# Reshaping a nanobody against an OmpR-family regulator, round by round

The target is a DNA-binding response regulator of the OmpR family from Paracoccaceae, possibly only one domain of it.

Target sequence: MWGSRSISPRSRRGSGLMCAGATAAGATEVGLGALRVDLAGRRVYGPGGEVRLTAREWAVLALLVAARGRVQSRAMLEDALYSFDEEIAGNAVEVYVSRLRGKLGADVIETRRGLGYLVR

Starting nanobody: EVQLQASGGGLVQPGGSLRLSCAASGIISSIFRMSWYRQAPGKQREVVATIISEYLIQYQDSVEGRFTISRDMAKNTVYLQMNSLKPEDTAVYFCNAVIYRGGKEEYWGQGTQVTVSS

This is the structural model for those sequences.
């Protein structure tokens, strides 16, 4: 169960609540600009709260976060997406990157033309 | 050159457990992913489980909940804990590593036999 700090909504809030306190999930959080990525919980939080990702969207983001600062080629991202599914369309990486930009912000993932993608 | 040594196969009864190990040796900085594949008689080799990072792990549907892939970064070893084994899990199991060094490099270990029968 993901953490809630005494309120029905499943958001992480610490201020002004009797149940304030850090959880183990906070130790695996990675900041990406205005986003907070909870790697252990497989959750992402933007300014408006949790942003839901599909399993494949998570796979792309998790790969980029794990390698942050280093370009991940299209081939590496495809490798992560093809693990157990049948043939994926030739532009599947671009589709998932576009969906992530739509959900998380246009600047969250940087394109390095001819090389691949990264997050900072 | 990267070499993969798989071990831990054997004969077990249905419902039993086995733990497979795959040790990587050689020049192995930057292994991108490690996987377990299996090949049953008369069937094509299929991927069973893959680990790219501790937060990016995937399983074939038929084994999810029963098998657990893990790795020991200090030993460059990947494991497959196989619980609740069924006769349909009978196969030769192979470990696989992928490295990206100017291109994709793929390495395979020798197979280890897993047999599940009463």
């Amino acid at each position: 169960m993901w953490g809630s700090r005494s309120i029905s909504p499943r958001s992480r809030r610490g201020s002004g609540l009797m149940c304030a306190g850090a959880t183990a999930a906070g130790a695996t959080e990675v900041g990406l600009g205005a986003l907070r990525v909870d790697l252990a919980g497989r959750r992402v939080y933007g300014p408006g709260g949790e942003v839901r990702l599909t399993a494949r969207e998570w796979a792309v983001l998790a790969l980029l976060v794990a390698a942050r600062g280093r370009v991940q080629s299209r081939a590496m991202l495809e490798d992560a997406l093809y693990s157990f599914d049948e043939e994926i369309a030739g532009n599947a990486v671009e589709v998932y990157v576009s969906r992530l930009r739509g959900k998380l912000g246009a600047d969250v993932i940087e394109t390095r033309r001819g090389l691949g993608y990264l997050v900072r | 050159e990267v070499q993969l040594q798989a071990s831990g196969g054997g004969l077990v009864q249905p419902g039993g457990s086995l733990r497979l190990s795959c040790a990587a040796s050689g020049i192995i900085s930057s292994i991108f992913r490690m996987s377990w594949y299996r090949q049953a008689p008369g069937k094509q080799r299929e991927v069973v489980a893959t680990i790219i990072s501790e937060y990016l792990i995937q399983y074939q549907d038929s084994v999810e909940g029963r098998f657990t892939i893990s790795r020991d970064m200090a030993k460059n070893t990947v494991y497959l804990q196989m619980n609740s084994l069924k006769p349909e899990d009978t196969a030769v199991y192979f470990c696989n590593a992928v490295i990206y060094r100017g291109g994709k490099e793929e390495y395979w270990g020798q197979g280890t036999q897993v047999t599940v029968s009463s």

Nobody measured binding here: every structure, contact and effect described below was computed by a structure prediction model. Residues are numbered sequentially along each chain shown.

## Round 1: histidine for Phe32, arginine for Gln58, aspartate for Gly102

The first round put histidine in place of Phe32 in CDR1, arginine in place of Gln58 in CDR2 and aspartate in place of Gly102 in CDR3. Together they were predicted to weaken binding, so the starting nanobody remained the working design. His32 kept Phe32's packing on the target's Leu63, Met76 and Asp79, and added hydrogen bonds to Asp79 and to the backbone of Met76. Arg58 still packed against the target's Phe84 but lost Gln58's hydrogen bond to Ser83. Position 102 had no steady contact before or after. The pose also shifted, and the binder's Tyr100 lost its hydrogen bond to Asp79. The contacts do not show which mutation did the harm.

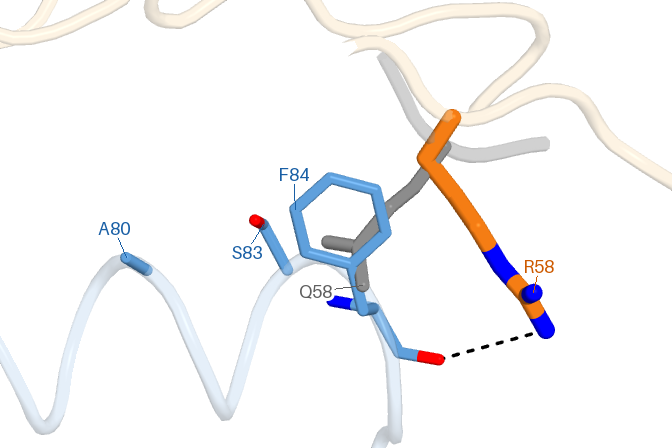
Arginine in place of Gln58, with the old side chain in gray, the new one in orange and the target's Ala80, Ser83 and Phe84 in blue. Here and below, any dashes link polar atoms that lie close in one sampled model; the description keeps to bonds found in a majority of the models.

## Round 2: phenylalanine for Tyr100

This round made a single mutation in CDR3, phenylalanine in place of Tyr100. It was predicted to strengthen binding and was carried forward. Tyr100 had packed on the target's Ala75 and Met76 and hydrogen-bonded to Asp79 and to the backbone of Ala75. Phe100 gave up both hydrogen bonds and packed on all three residues in a slightly moved pose. Phenylalanine is tyrosine without the polar hydroxyl, so a less polar ring may suit this spot better, though the contacts alone would not have foretold a gain.

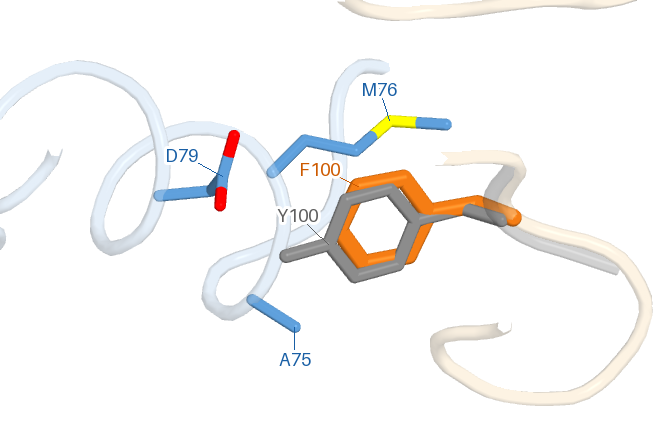
Phenylalanine in place of Tyr100, near the target's Ala75, Met76 and Asp79.

## Round 3: methionine for Ile52, isoleucine for Tyr55, tryptophan for Phe100

Two CDR2 mutations, methionine in place of Ile52 and isoleucine in place of Tyr55, joined tryptophan in place of Phe100. The trio was predicted to weaken binding greatly, and the working design stayed as it was. Met52 held on to the target's Ala80. Ile55, however, traded Tyr55's packing on Thr28, Leu39 and Ala40 for Ala66 alone, and Trp100 lost Asp79 while keeping Ala75 and Met76. The binder's Gln58 also came away from the target's Trp2 as the pose shifted. Isoleucine is smaller than tyrosine and has no ring, which may be why it covered less of the target.

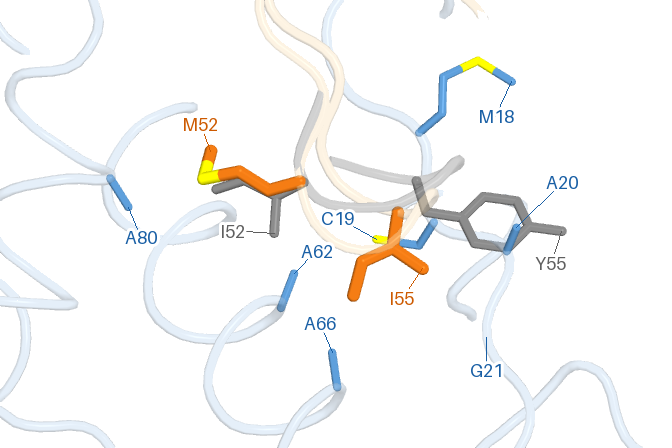
Isoleucine in place of Tyr55 and methionine in place of Ile52, with the target's Ala62, Ala66 and Ala80 among the residues drawn.

## Round 4: leucine for Phe32, glutamate for Arg33, leucine for Tyr55

Here leucine replaced Phe32, glutamate replaced Arg33 beside it in CDR1, and leucine replaced Tyr55 in CDR2. Binding was predicted to weaken greatly, and none of the three was kept. The model could not place this variant with confidence, so only the lost contacts can be described. Phe32 had packed on the target's Leu63, Met76 and Asp79, Tyr55 on Thr28, Leu39 and Ala40, and Arg33 had formed a salt bridge, a pairing of opposite charges, with Asp79. Glutamate is negative like Asp79, so repulsion probably contributed.

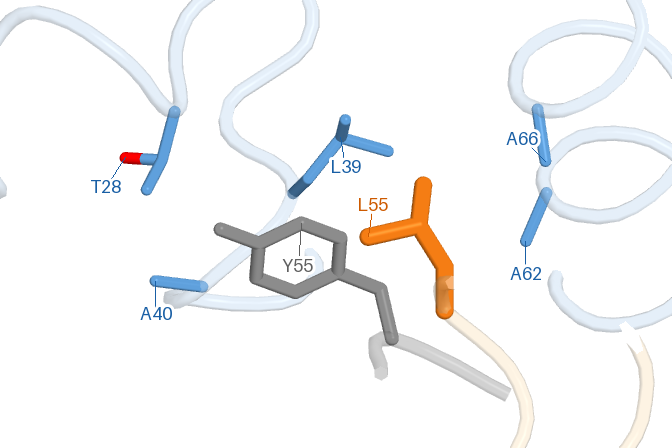
Leucine in place of Tyr55, near the target's Thr28, Leu39, Ala40, Ala62 and Ala66.

## Round 5: threonine for Ile52

Threonine in place of Ile52, in CDR2, was tested alone. Predicted binding was about the same, and the mutation was not carried forward. Ile52 had packed on the target's Ala80, whereas Thr52 made only a slight contact with Leu63. Tyr55 also lost Ala40, and Gln58 lost Trp2. That these losses cost so little suggests that none of them mattered much to the prediction.

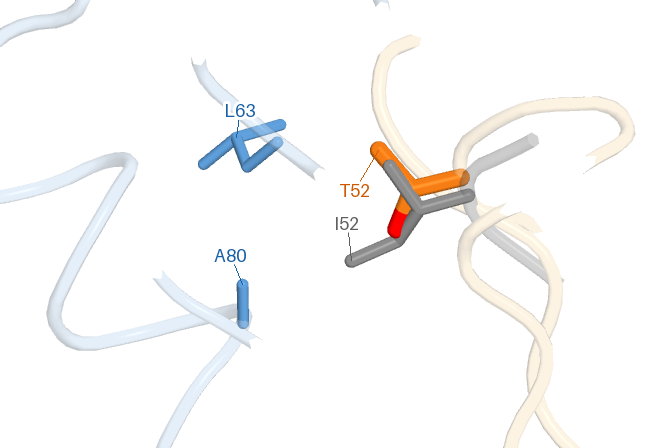
Threonine in place of Ile52, near the target's Leu63 and Ala80.

## Round 6: isoleucine for Tyr55, isoleucine for Leu56, leucine for Phe100

Isoleucine took the place of both Tyr55 and Leu56, neighbors in CDR2, while leucine replaced Phe100 in CDR3. This set was predicted to weaken binding greatly and was dropped. Again the model gave no reliable placement. At stake were Tyr55's contacts with the target's Thr28, Leu39 and Ala40, Leu56's with Ala59 and Leu63, and Phe100's with Ala75, Met76 and Asp79. Two aromatic rings went at once, a plausible part of the loss, but the three effects cannot be separated.

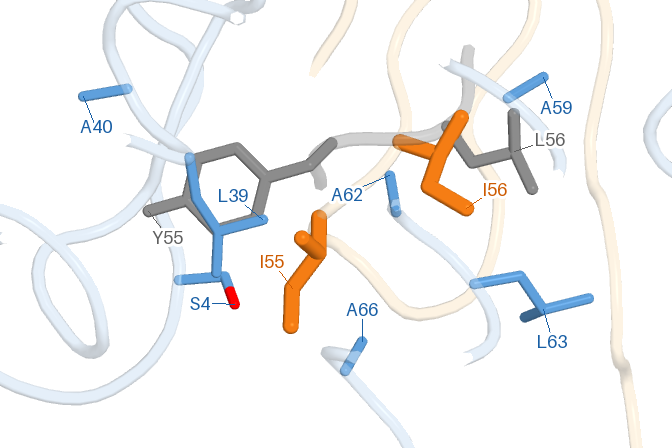
Isoleucine in place of Tyr55 and of Leu56, with the target's Leu39, Ala59, Leu63 and Ala66 among the residues drawn.

## Round 7: phenylalanine for Ile57, arginine for Tyr59, leucine for Phe100

Phenylalanine replaced Ile57 and arginine replaced Tyr59, both at the end of CDR2, alongside leucine in place of Phe100. The combination was predicted to weaken binding greatly, leaving the working design unchanged. Residue 57 lost its packing on the target's Ser4, though its backbone now hydrogen-bonded to Arg42. Arg59 gave up Tyr59's light touches on Met1, Gly3, Ser4 and Phe84. Leu100 kept Met76 but not Ala75 or Asp79, perhaps because leucine is smaller than phenylalanine. The pose moved too, and Gln58 lost Trp2.

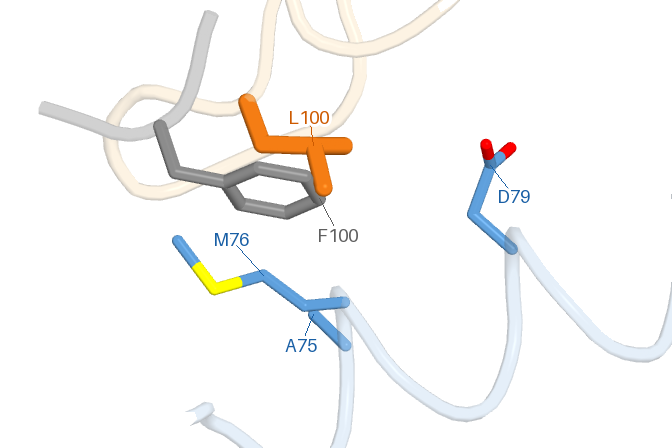
Leucine in place of Phe100, near the target's Ala75, Met76 and Asp79.

## Round 8: glutamate for Ser30, histidine for Phe32, proline for Ile57

This round placed glutamate at Ser30 and histidine at Phe32, both in CDR1, and proline at Ile57 in CDR2. Together they were predicted to strengthen binding, and all three joined the working design. Ser30 had touched nothing steadily; Glu30 formed a salt bridge with the target's Arg70, as opposite charges can. His32 kept the packing on Leu63, Met76 and Asp79 and added hydrogen bonds to Asp79 and the backbone of Met76. Pro57 exchanged Ser4 for a faint contact with Arg42. In the shifted pose, Tyr55 swapped Ala40 for Ala66, Leu56 lost Leu63, and Gln58 lost Trp2 but hydrogen-bonded to the backbone of Tyr82. How much each mutation contributed is unknown.

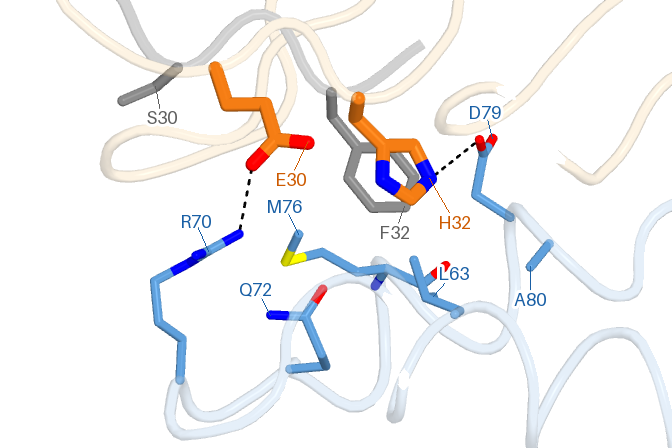
Histidine in place of Phe32 and glutamate in place of Ser30, with the target's Leu63, Arg70, Met76 and Asp79 among the residues drawn.

## Round 9: methionine for Tyr55, methionine for Leu56, valine for Gln58

Three CDR2 mutations came together: methionine in place of Tyr55, methionine in place of Leu56 and valine in place of Gln58. They were predicted to weaken binding greatly and were not kept. Met55 held the target's Leu39 but lost Ala66, while Met56 packed on Ala59 and Ala62 just as Leu56 had. Val58 stayed against Phe84 but lost the hydrogen bond to Tyr82's backbone, since its side chain is nonpolar. The pose shifted as well, and these modest losses do not fully explain so large a drop.

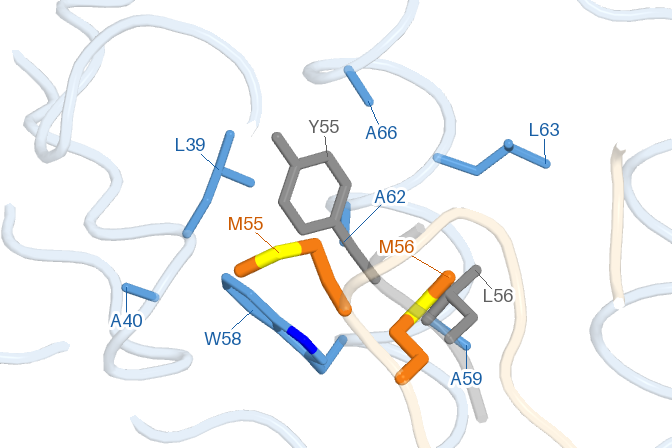
Methionine in place of Tyr55 and of Leu56, with the target's Leu39, Ala59, Ala62 and Ala66 among the residues drawn.

## Round 10: methionine for His32

Methionine in place of His32, in CDR1, was the only mutation. It was predicted to weaken binding greatly, so His32 stayed. Met32 still packed on the target's Leu63 and Met76, but lost its contact with Asp79 and both of histidine's hydrogen bonds. Elsewhere Leu56 gained Leu63, and Gln58 exchanged its bond to Tyr82's backbone for one to Ser83. Methionine's side chain is far less polar than histidine's, which probably accounts for much of the loss.

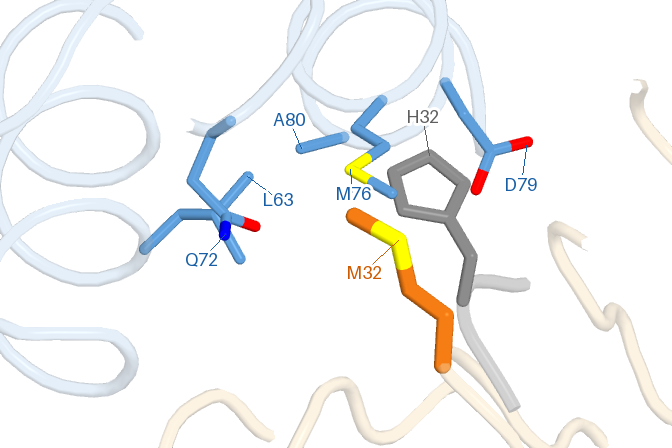
Methionine in place of His32, with the target's Leu63, Met76 and Asp79 among the residues drawn.

## Round 11: arginine for Tyr55, lysine for Leu56, arginine for Pro57

Arginine replaced Tyr55, lysine replaced Leu56 and arginine replaced Pro57, a run of three in CDR2. Binding was predicted to weaken greatly, and the working design was retained. No trustworthy placement emerged for the new side chains. Before, Tyr55 had packed on the target's Leu39 and Ala66, Leu56 on Ala59 and Ala62, and Pro57 had lightly met Arg42. Positive charges are a poor match for such greasy surroundings, a likely reason for the drop.

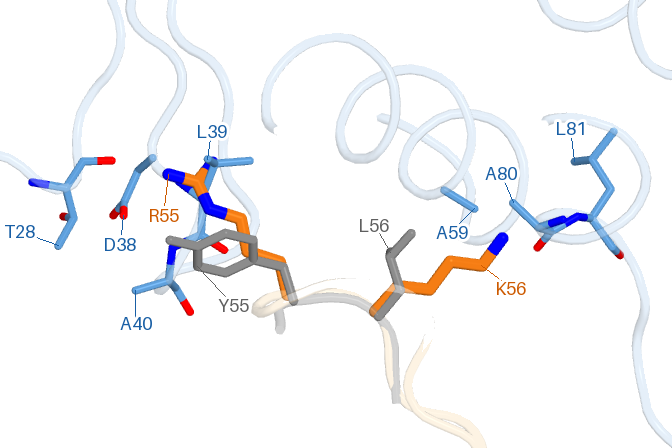
Lysine in place of Leu56 and arginine in place of Tyr55, with the target's Leu39, Ala40 and Ala59 among the residues drawn.

## Round 12: arginine for Glu30, serine for Arg33, aspartate for Leu56

Arginine in place of Glu30 and serine in place of Arg33 altered CDR1, while aspartate in place of Leu56 altered CDR2. The three were predicted to weaken binding greatly and were discarded. The model was unsure where this variant sat. The working design had paired Glu30 with the target's Arg70 and Arg33 with Asp79, and had packed Leu56 on Ala59 and Ala62. Charge is the likely theme: both pairings lost their opposite partner, and a charge entered a greasy contact.

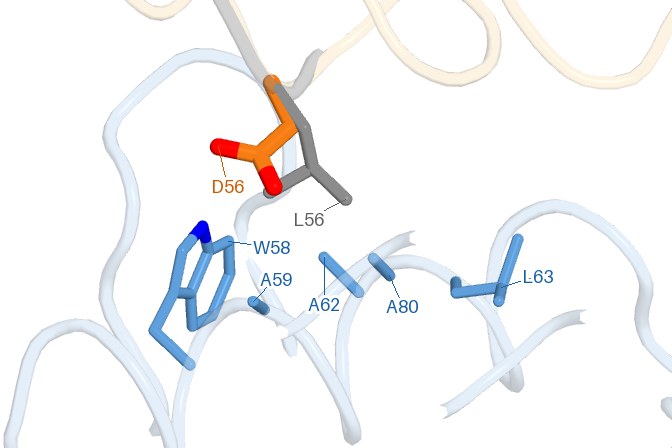
Aspartate in place of Leu56, near the target's Trp58, Ala59, Ala62, Leu63 and Ala80.

## Round 13: alanine for Pro57

Alanine in place of Pro57, in CDR2, was tried alone. It was predicted to weaken binding, and Pro57 was kept. Ala57 lost the faint contact with the target's Arg42, perhaps because it is smaller. As the pose shifted, Tyr55 traded Ala66 for Ala40 and Leu56 gained Leu63. These changes are too mixed to explain the result fully.

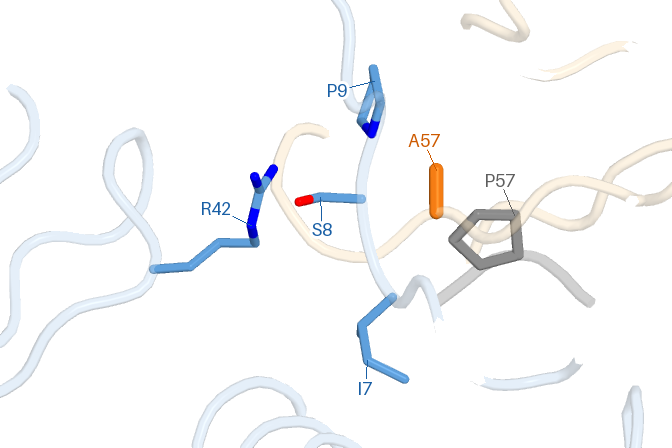
Alanine in place of Pro57, near the target's Ile7, Ser8, Pro9 and Arg42.

## Round 14: isoleucine for Tyr59, leucine for Phe100, tyrosine for Lys104

Isoleucine replaced Tyr59 in CDR2, while leucine replaced Phe100 and tyrosine replaced Lys104 in CDR3. As a set they were predicted to weaken binding, and the working design stood. Ile59 kept a slight touch on the target's Phe84, and Leu100 lost Ala75 but kept Met76 and Asp79. Tyr104 lost Lys104's salt bridge with Asp79, as expected of a side chain without a positive charge. Glu30's salt bridge with Arg70 also disappeared, while Leu56 gained Leu63.

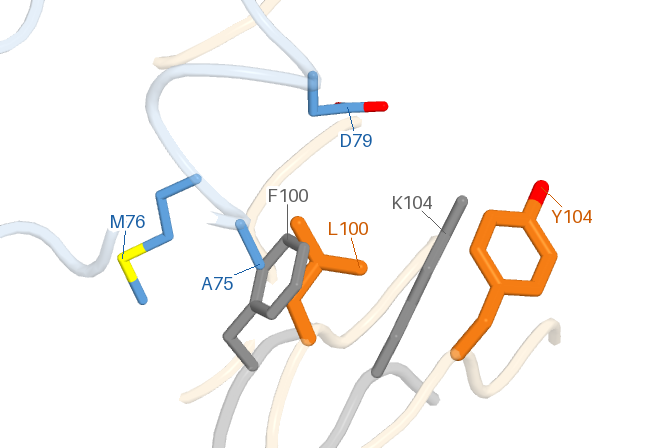
Leucine in place of Phe100 and tyrosine in place of Lys104, near the target's Ala75, Met76 and Asp79.

## Round 15: glutamine for Tyr59

Glutamine in place of Tyr59, at the end of CDR2, was a lone mutation. It was predicted to weaken binding and went no further. Gln59 kept the same light touch on the target's Phe84, but neighboring Gln58 lost its hydrogen bond to Tyr82's backbone. Glutamine has no aromatic ring to offer Phe84, which may matter, although the contacts give only a partial account.

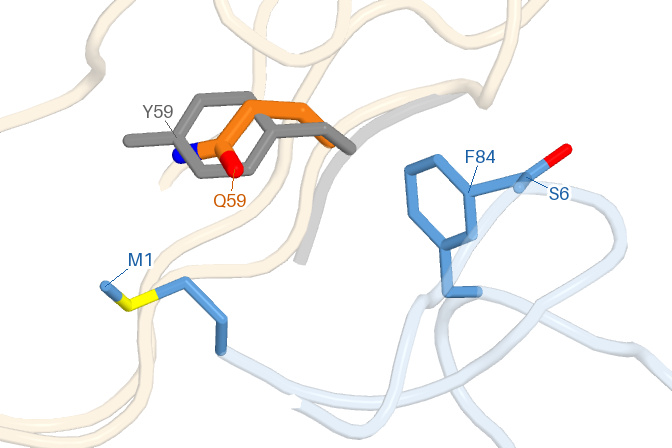
Glutamine in place of Tyr59, near the target's Met1, Ser6 and Phe84.

## Round 16: threonine for Ile28, serine for Thr50, threonine for Ile52

Threonine replaced Ile28 in CDR1, and serine replaced Thr50 and threonine replaced Ile52 in CDR2. The trio was predicted to strengthen binding and became part of the working design. Direct contacts hardly changed: residue 28 still had none that were steady, Ser50 packed on the target's Phe84 as Thr50 had, and Thr52 kept Ala80. Arg33 gained a hydrogen bond to Ser83, while Gln58 lost the one to Tyr82's backbone. The new polar contact may have helped, but the source of the gain is not clear.

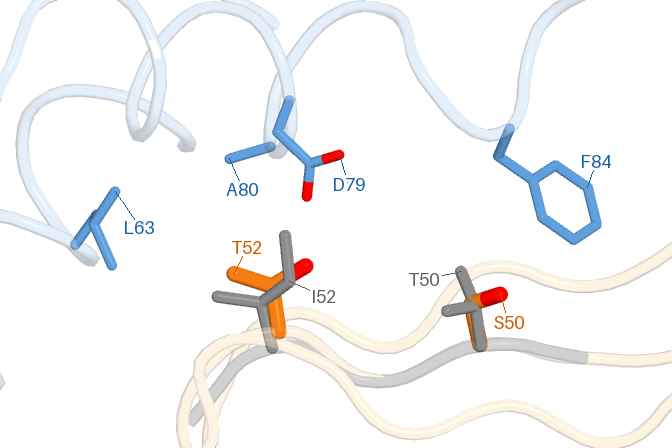
Threonine in place of Ile52 and serine in place of Thr50, near the target's Leu63, Asp79, Ala80 and Phe84.

## Round 17: proline for Gln58

Proline in place of Gln58, in CDR2, was tested by itself. Binding was predicted to weaken greatly, and Gln58 remained. Gln58 had been packing on the target's Phe84. With proline there, the model no longer settled on a dependable arrangement, so the contacts cannot say why the change was so costly.

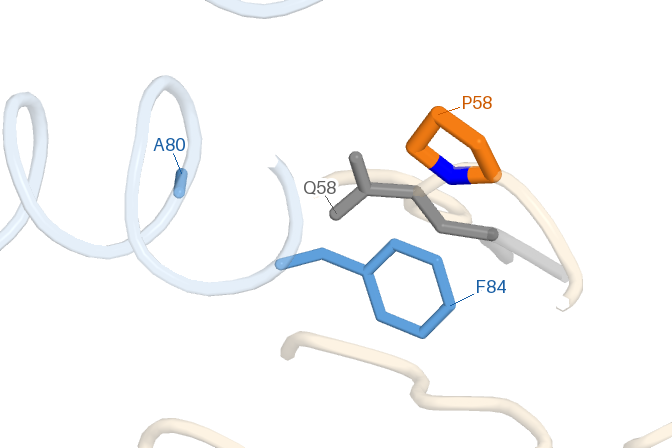
Proline in place of Gln58, near the target's Ala80 and Phe84.

## Round 18: leucine for Ser53

Leucine in place of Ser53, in CDR2, was again a single mutation. It was predicted to weaken binding greatly and was not adopted. Ser53 had only grazed the target's Leu63 and Ala66; Leu53 packed on both, and on Ala67. Yet the pose shifted, and His32 lost its hydrogen bond to Asp79, Arg33 its bond to Ser83, and Tyr55 its packing on Ala66. The bulkier side chain probably gained its own contacts at its neighbors' expense.

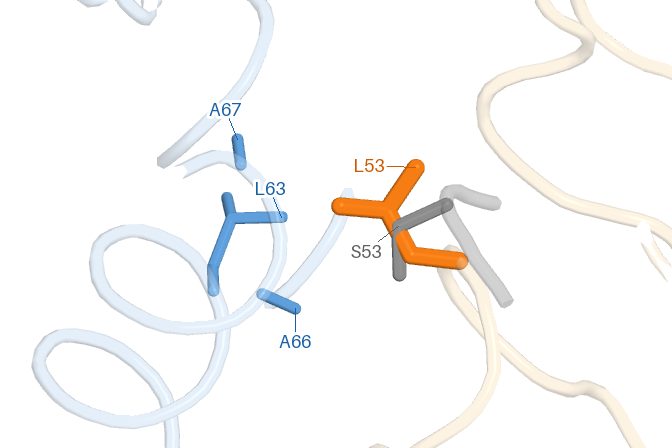
Leucine in place of Ser53, near the target's Leu63, Ala66 and Ala67.

## The best design

The best design was the one that emerged from round 16, carrying seven mutations and predicted to bind far more strongly than the starting nanobody.

Best design: EVQLQASGGGLVQPGGSLRLSCAASGITSEIHRMSWYRQAPGKQREVVASITSEYLPQYQDSVEGRFTISRDMAKNTVYLQMNSLKPEDTAVYFCNAVIFRGGKEEYWGQGTQVTVSS

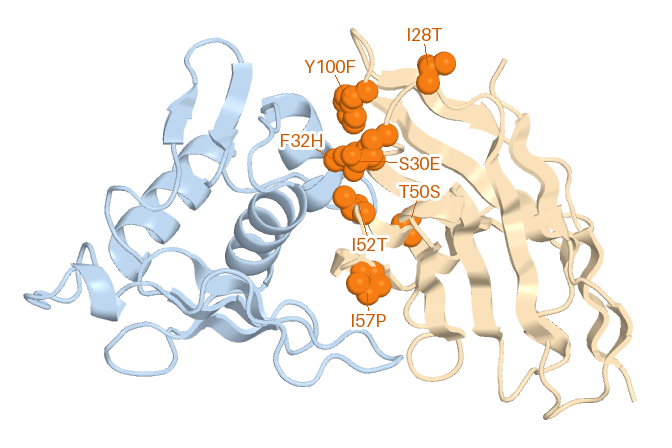
The whole complex, with the target in pale blue, the nanobody in pale orange and the side chains that differ from the start as orange spheres.

## What this target wants from a binder

The predictions favor a mostly greasy interface framed by a few well-matched charges. At position 100, phenylalanine suited the target's Ala75, Met76 and Asp79. Tyrosine was weaker in a direct comparison, and tryptophan and leucine appeared only in sets that lost.

Position 32 favored histidine, which combines packing with hydrogen bonds to Asp79 and Met76's backbone; methionine alone cost a great deal. Histidine did sit in one losing set, so it cannot rescue every combination.

Around the target's Asp79, positive side chains look right: Arg33 and Lys104 both pair with it. Glu30 offers the opposite charge to Arg70. Replacements at these three positions were tested only in groups, so their individual worth is uncertain.

In CDR2, Tyr55 and Leu56 cover the greasy surface around Leu39, Ala59, Ala62, Leu63 and Ala66. Every set that replaced either one was predicted to be much weaker, whether the newcomers were greasy or charged, though neither position was tested alone. Ser53 should stay small, since leucine there disturbed its neighbors. Proline at 57 beat alanine, glutamine at 58 far outdid proline, and tyrosine at 59 beat glutamine.

Threonine at 28, serine at 50 and threonine at 52 helped as a group. Threonine at 52 alone had made no real difference in an earlier design, so credit belongs to the set.

What to avoid, then, is charge within the greasy CDR2 patch, a negative side chain facing Asp79, and extra bulk at position 53. The broader lesson is that a new contact is not automatically a gain: Leu53 added packing and was predicted to bind far worse, while Phe100 gave up two hydrogen bonds and was predicted to bind better.